Researcher: The target is the sulfurtransferase subunit TusD from unclassified Halieaceae: MKTLSLLIKNEPALTSGSVRFARATAATSTRVDCVFFFGKGVLHATGDNKQFWSSWARSTGARLVLCSASAETCGLLADDDFSVEGLGELIATGLNSHRVVSFG

The starting design is a 90-residue minibinder: MILIKENLTIKEAAEEIKKLYKEAKENGKLKNGSINIIVIEFKKPGKYTEEEIEIFAELMLAVLKLMDYSPEDEVEDLKELIKEVLKILN

Predicted complex (target, then binder):
């Protein structure tokens, strides 16, 4: 099956389409392997969006990854659902994907 | 703006993104919110060589820059980044 890496660079209010996109993929043959959050995108790991992402990732098997530099800047730590990794993880995961989709 | 590029090799994708970055910079469109969605679909080659992995890393860094996100000193860290990627893939 085709796999996809999702990149989210901006705060939830500016990248709400990423949530709709992720939800829609569940009805398709495309599998989201990983979601990478950068810059203010790491704020998706807070508030109401965190609950969506956690539930969605558990049901789909996708990984949720916060960029380490961005997580540090925003004071966020890894937890059971979100890991904190560097750009090497982004690149390695993306190499295994048929598609890269970014929301900025 | 929505950008969709399909059926590309890694090298072709890198060239397309580099061109888009130059155009966006030249036209003053690198400001926040100018490019909202980028979709790149790759031809699925077999196993990637180390050269292809380096090109892919540069591509991904360029995609981030196109979205107005600039990781510090990407060029300075490229060798270490490739080492990290190779370790992860191992």
């Amino acid at each position: 099956m085709k796999t996809l890496s999702l990149l989210i660079k901006n705060e939830p209010a500016l990248t709400s389409g990423s949530v709709r996109f992720a939800r829609a993929t569940a009805a398709t043959s495309t599998r989201v392997d990983c979601v990478f959050f950068f810059g203010k995108g790491v704020l998706h790991a807070t508030g109401d969006n965190k609950q969506f992402w956690s539930s969605w990732a558990r049901s789909t098997g996708a990984r949720l990854v916060l960029c380490s530099a961005s997580a540090e800047t925003c004071g966020l730590l890894a937890d059971d659902d979100f890991s904190v990794e560097g750009l090497g993880e982004l690149i390695a995961t993306g190499l295994n994907s048929h598609r890269v989709v970014s929301f900025g | 703006m929505i950008l969709i590029k399909e059926n590309l090799t890694i090298k072709e994708a890198a060239e397309e993104i580099k061109k888009l970055y130059k155009e966006a910079k030249e036209n003053g469109k690198l400001k926040n919110g100018s490019i909202n969605i980028i979709v790149i679909e790759f031809k699925k080659p077999g196993k990637y060589t180390e050269e292809e992995i380096e090109i892919f890393a540069e591509l991904m860094l360029a995609v981030l820059k196109l979205m107005d996100y600039s990781p510090e000193d990407e060029v300075e860290d490229l060798k270490e980044l490739i080492k990290e990627v190779l370790k992860i893939l191992n």

How does it sit?

Modeller: Its second strand pairs with the target's H98–G104 stretch. Its second helix covers target F38, I91, G94 and L95, and its third meets target G88, I91 and A92. All structures and binding effects here are computed, not measured.

Researcher: Take binder mutations N36D and F56E. N36 pairs with target G104, backbone to backbone, and F56 rests on target I91, G94 and L95. Is this design predicted to hold on as well as before?

Modeller: Yes, and even better, so it becomes the template, the best design so far. D36 keeps the pairing, E56 retains target G94 and L95, and binder K44 gains hydrogen bonds to the backbone of target L95 and S97. A polar residue may suit this helix end, though neither mutation is tested alone.

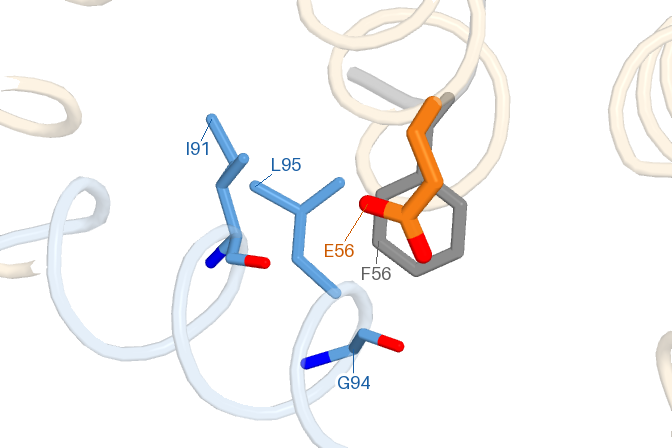
F56E beside target I91, G94 and L95, with the old side chain gray, the new one orange and target residues blue. Only one of the repeated predictions is pictured each time, with dashes for its possible hydrogen bonds; the text follows the consensus of the predictions, so the two can differ.

Researcher: Next are A57K and L64I. A57 touches target I91, and L64 touches target F38 and L90. Is the prediction better, worse or a tie?

Modeller: Far worse, with no reliable pose. A long, charged lysine may fit poorly against I91, but either mutation could be responsible.

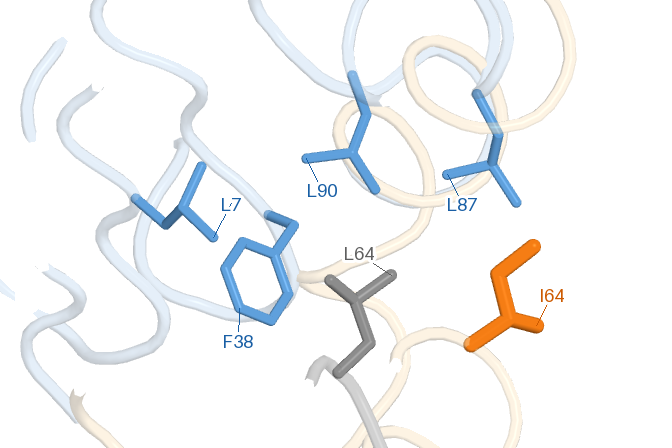
L64I, laid onto the template's pose, with target L7, F38, L87 and L90.

Researcher: Y48 lies against target L95 and hydrogen-bonds to its backbone. With Y48L and A57K, is predicted binding weaker or stronger?

Modeller: Much weaker, and the binder's placement is uncertain. Leucine lacks tyrosine's hydrogen-bonding hydroxyl, though A57K confounds that explanation.

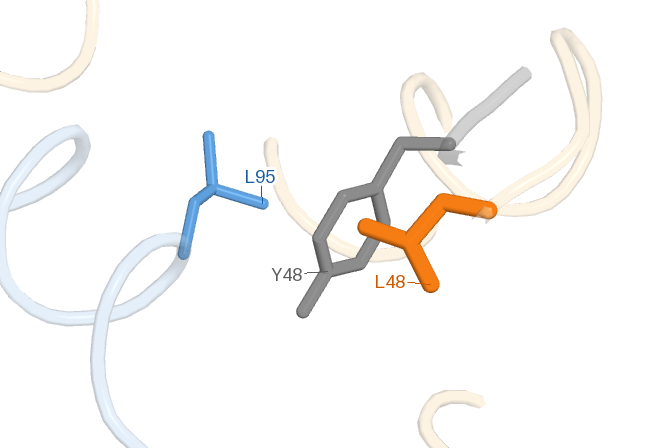
Y48L, laid onto the template's pose, with target L95.

Researcher: E41 forms salt bridges with target K2 and R99. Does E41D with A57K make the modelled association less stable?

Modeller: Yes, far less, with no convincing pose. The shorter aspartate may not reach both partners, but the lysine is again present.

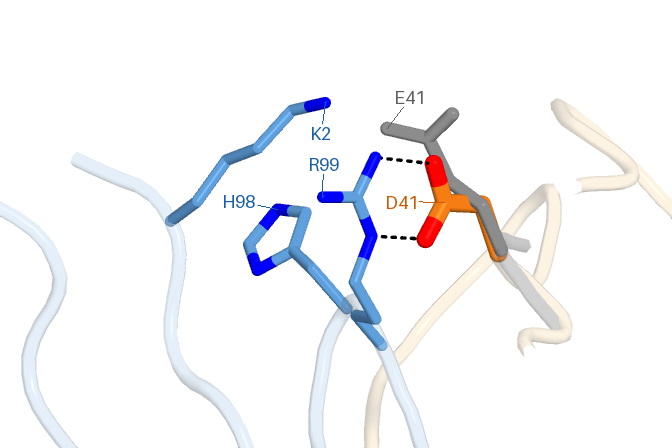
E41D with target K2, H98 and R99.

Researcher: L61 only grazes target L87. What is the computed verdict on L61I with A57K?

Modeller: Strongly unfavourable; no dependable pose emerges. Lysine 57 is the common suspect in these declines.

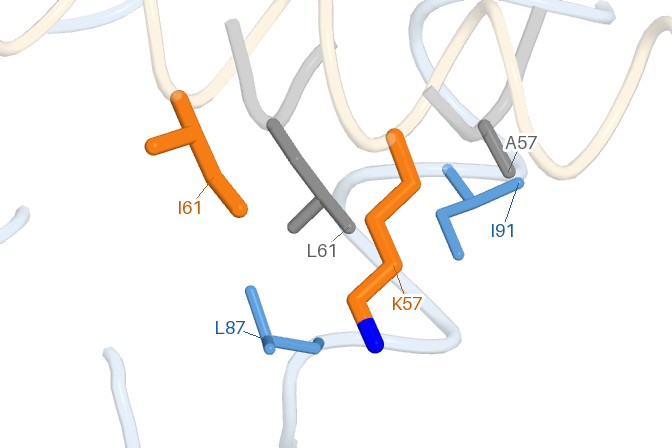
A57K and L61I with target L87 and I91.

Researcher: What would you anticipate from Y48L with L64A, changing the residues against target L95 and against F38 and L90?

Modeller: A steep predicted decline, without a settled pose. Both side chains shrink, probably leaving hydrophobic surface uncovered.

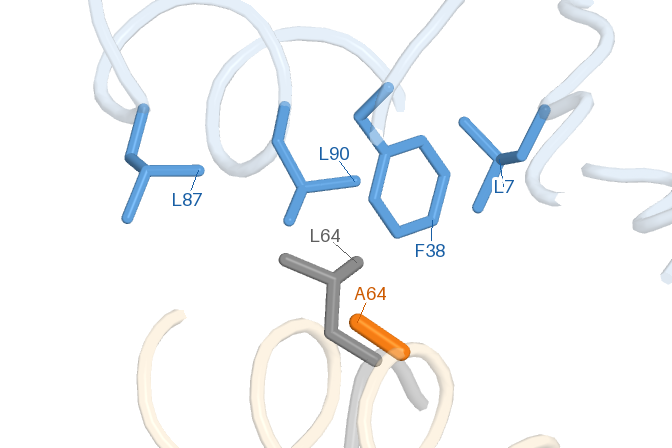
L64A with target L7, F38, L87 and L90.

Researcher: Now pair L64I, at target F38 and L90, with L78M, where the leucine has no steady contact. Is the predicted hold as good as before?

Modeller: Yes, better, and this becomes the template. I64 keeps both partners, and M78 reaches target G17. The pose shifts: binder F42 gains target G94 and E56 gains target I91, while D36 loses its backbone pairing. Flexible methionine may help the third helix settle, though the credit cannot be divided. Isoleucine 64 is evidently tolerated, which points to A57K in their earlier combination.

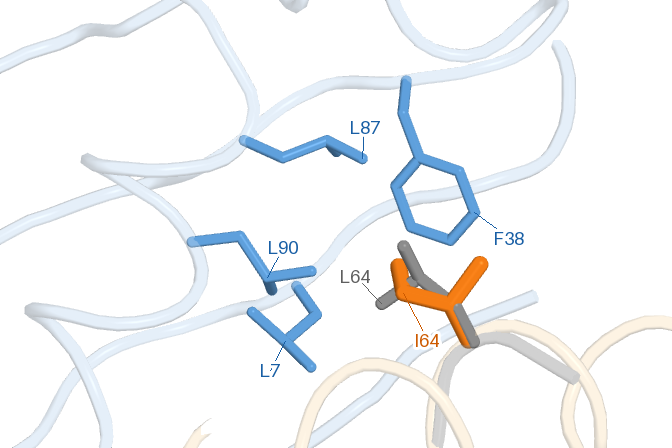
L64I with target L7, F38, L87 and L90.

Researcher: F42 touches target G94 and pairs with the H98 backbone, while K79 lies against the like-charged target R20. How would you tag the prediction for F42P with K79Q?

Modeller: Far worse, with no trustworthy placement. Proline has no backbone NH and suits strand pairing poorly, which probably outweighs any relief of charge repulsion.

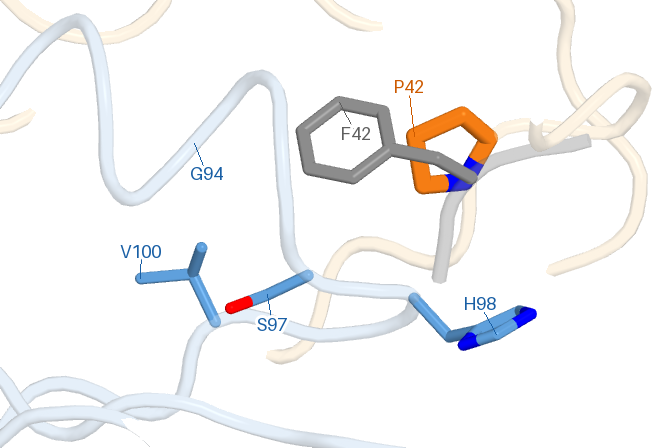
F42P with target G94, S97, H98 and V100.

Researcher: I2 has no steady target contact, and L61 brushes target L87 and L90. Do I2L and L61I make modelled binding weaker or stronger?

Modeller: Stronger, and both join the template. L2 stays off the interface, I61 just brushes target L90, and binder S70 loses target G104. The contacts don't explain the gain.

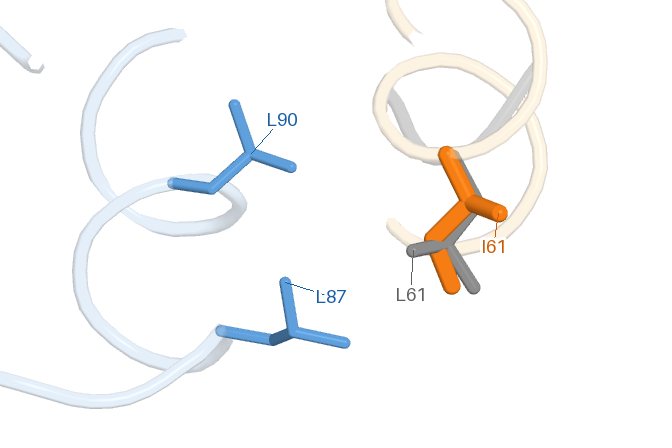
L61I with target L87 and L90.

Researcher: Consider E41D with V85L. E41 bridges target K2 and R99, and V85 now sits on target F21 and V101. Is the predicted association less stable?

Modeller: Yes, much less. D41 keeps R99 but loses K2, and L85 meets target I91 and L95 instead of its old partners. Aspartate seems too short, and leucine may be too bulky; either could cause the drop.

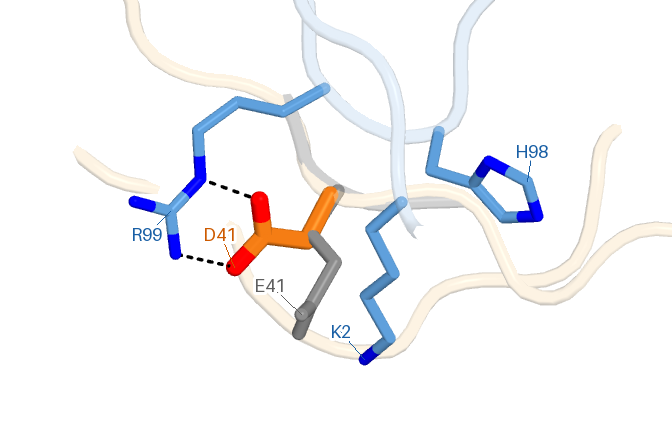
E41D with target K2, H98 and R99.

Researcher: What is the computed verdict on E41S with A57W, at those salt bridges and at target I91?

Modeller: Very unfavourable, leaving the pose unresolved. Serine cannot form salt bridges, and tryptophan probably crowds a space that fits alanine.

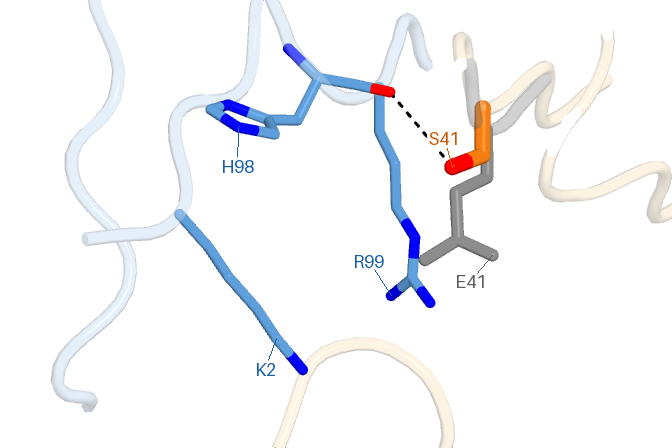
E41S with target K2, H98 and R99.

Researcher: E56 now touches target I91, G94 and L95 and hydrogen-bonds to the backbone of the last two. What do you anticipate from E56F with A57K, also at I91?

Modeller: A predicted decline. F56 keeps the packing without those hydrogen bonds, and K57 still touches I91. Binder F42 and K44 lose contacts with target G94, suggesting a looser fit there, though both mutations may contribute.

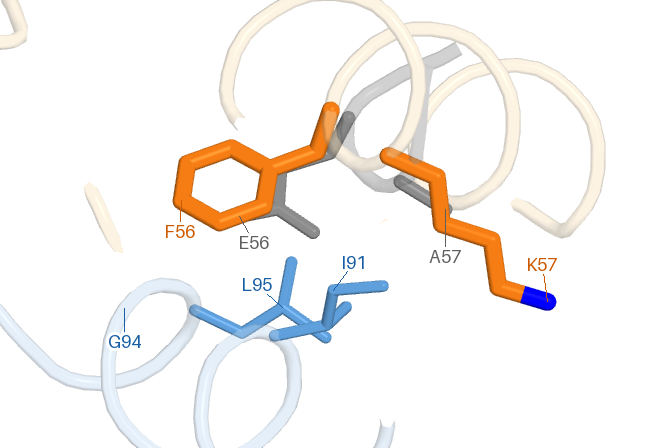
E56F and A57K with target I91, G94 and L95.

Researcher: K18 has no steady target contact. With K18I and A57K, is the binder predicted to hold on as well?

Modeller: No, far less well. I18 stays away from the target and K57 touches I91. The same G94 contacts disappear, despite a new salt bridge from binder D68 to target K9. Lysine 57 probably displaces its neighbours, although K18I could affect the fold.

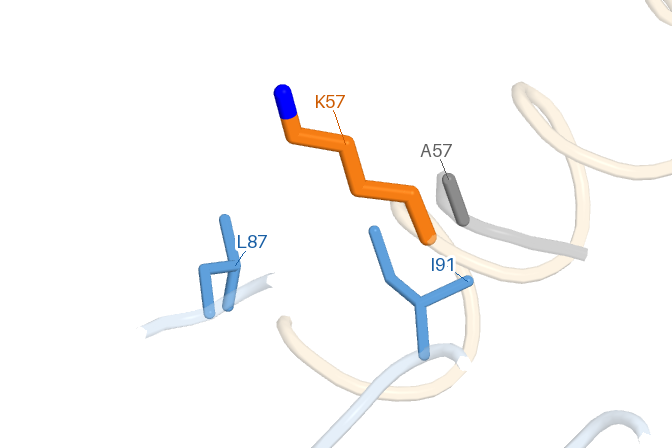
A57K with target L87 and I91.

Researcher: I40 pairs with the backbone of target V100, and F42 with H98 while touching G94. Is I40Y with F42S predicted to be better, worse or a tie?

Modeller: Far worse, with no credible pose. Both new residues can still make backbone bonds, so side chains probably matter: tyrosine adds bulk, while serine removes a hydrophobic ring.

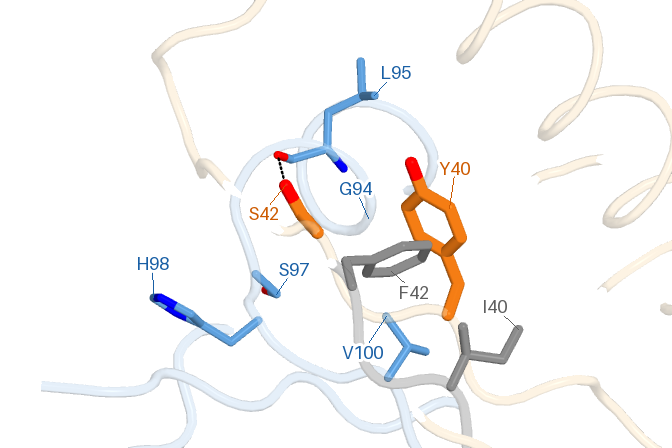
I40Y and F42S with target G94, L95, S97, H98 and V100.

Researcher: Y48 rests on target L95, and I64 on target F38 and L90. Is predicted binding weaker or stronger with Y48M and I64M?

Modeller: Much weaker. M48 keeps L95, and M64 keeps F38 but trades L90 for L87. Binder F42 and E56 lose contacts with target G94. Side-chain shape seems to matter here, beyond simply being hydrophobic.

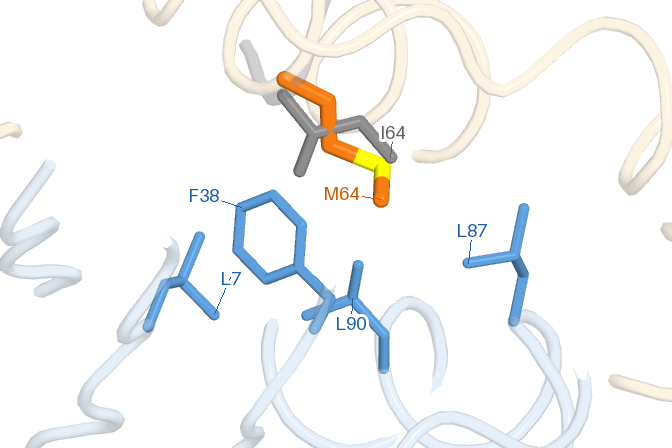
I64M with target L7, F38, L87 and L90.

Researcher: K44 hydrogen-bonds to the backbone of target G94, L95 and S97 and touches H98. E72 forms a salt bridge with target K9 and touches N10. Do K44A and E72R destabilise the modelled association?

Modeller: Yes, greatly. A44 has no steady contact, R72 only skims target L14, and the pose shifts, costing binder E56 its hydrogen bonds. Alanine cannot cap the target helix's exposed carbonyls as lysine probably does, and arginine would repel K9.

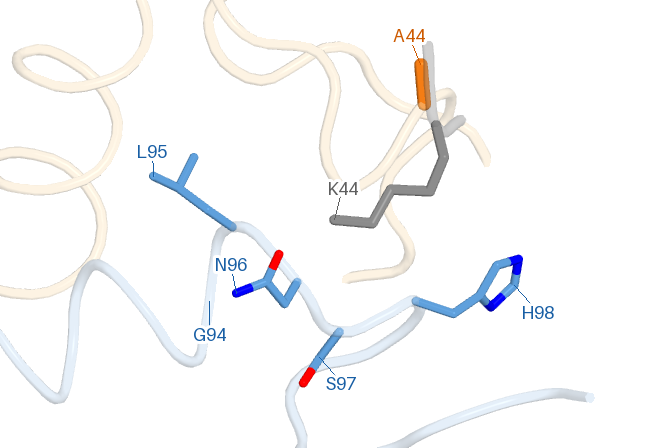
K44A with target G94, L95, N96, S97 and H98.

Researcher: Which design is best overall?

Modeller: The one carrying I2L, N36D, F56E, L61I, L64I and L78M: MLLIKENLTIKEAAEEIKKLYKEAKENGKLKNGSIDIIVIEFKKPGKYTEEEIEIEAELMIAVIKLMDYSPEDEVEDMKELIKEVLKILN

Its predicted binding is far better than the start's, and its interface is modelled with confidence. Its third helix now lies along target G17, R20, F21 and A24.

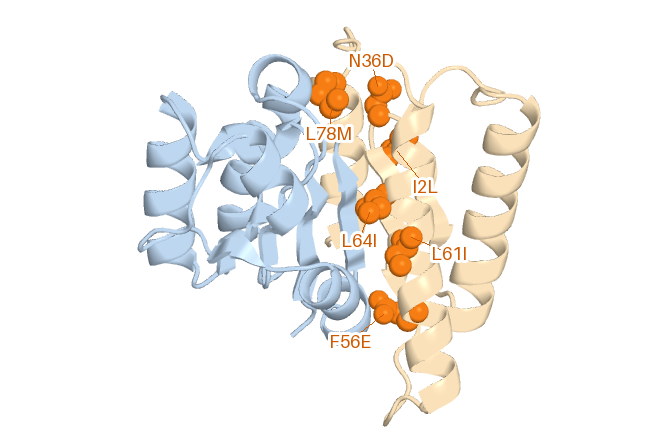
The final complex, with the target pale blue, the binder pale orange and side chains that differ from the start as orange spheres.

Researcher: What does this target want from a binder?

Modeller: The predictions favor a strand, binder residues 36–42, paired along target H98–G104, with isoleucine at 40, phenylalanine at 42 and a glutamate at 41 long enough to reach target K2 and R99. Around target G94 and L95, they favor binder K44 and E56 for hydrogen bonds and Y48 for packing. Binder A57, M60 and I64 cover the hydrophobic patch of target F38, L90 and I91. Binder I82, V85, L86 and L89 gather around target F21, and an acidic residue at 72 meets target K9.

They disfavor proline in the pairing strand, long or bulky side chains at 57, shorter ones at 41 or 44, and positive charge at 72. Since every design changes two residues, these individual preferences remain inferences.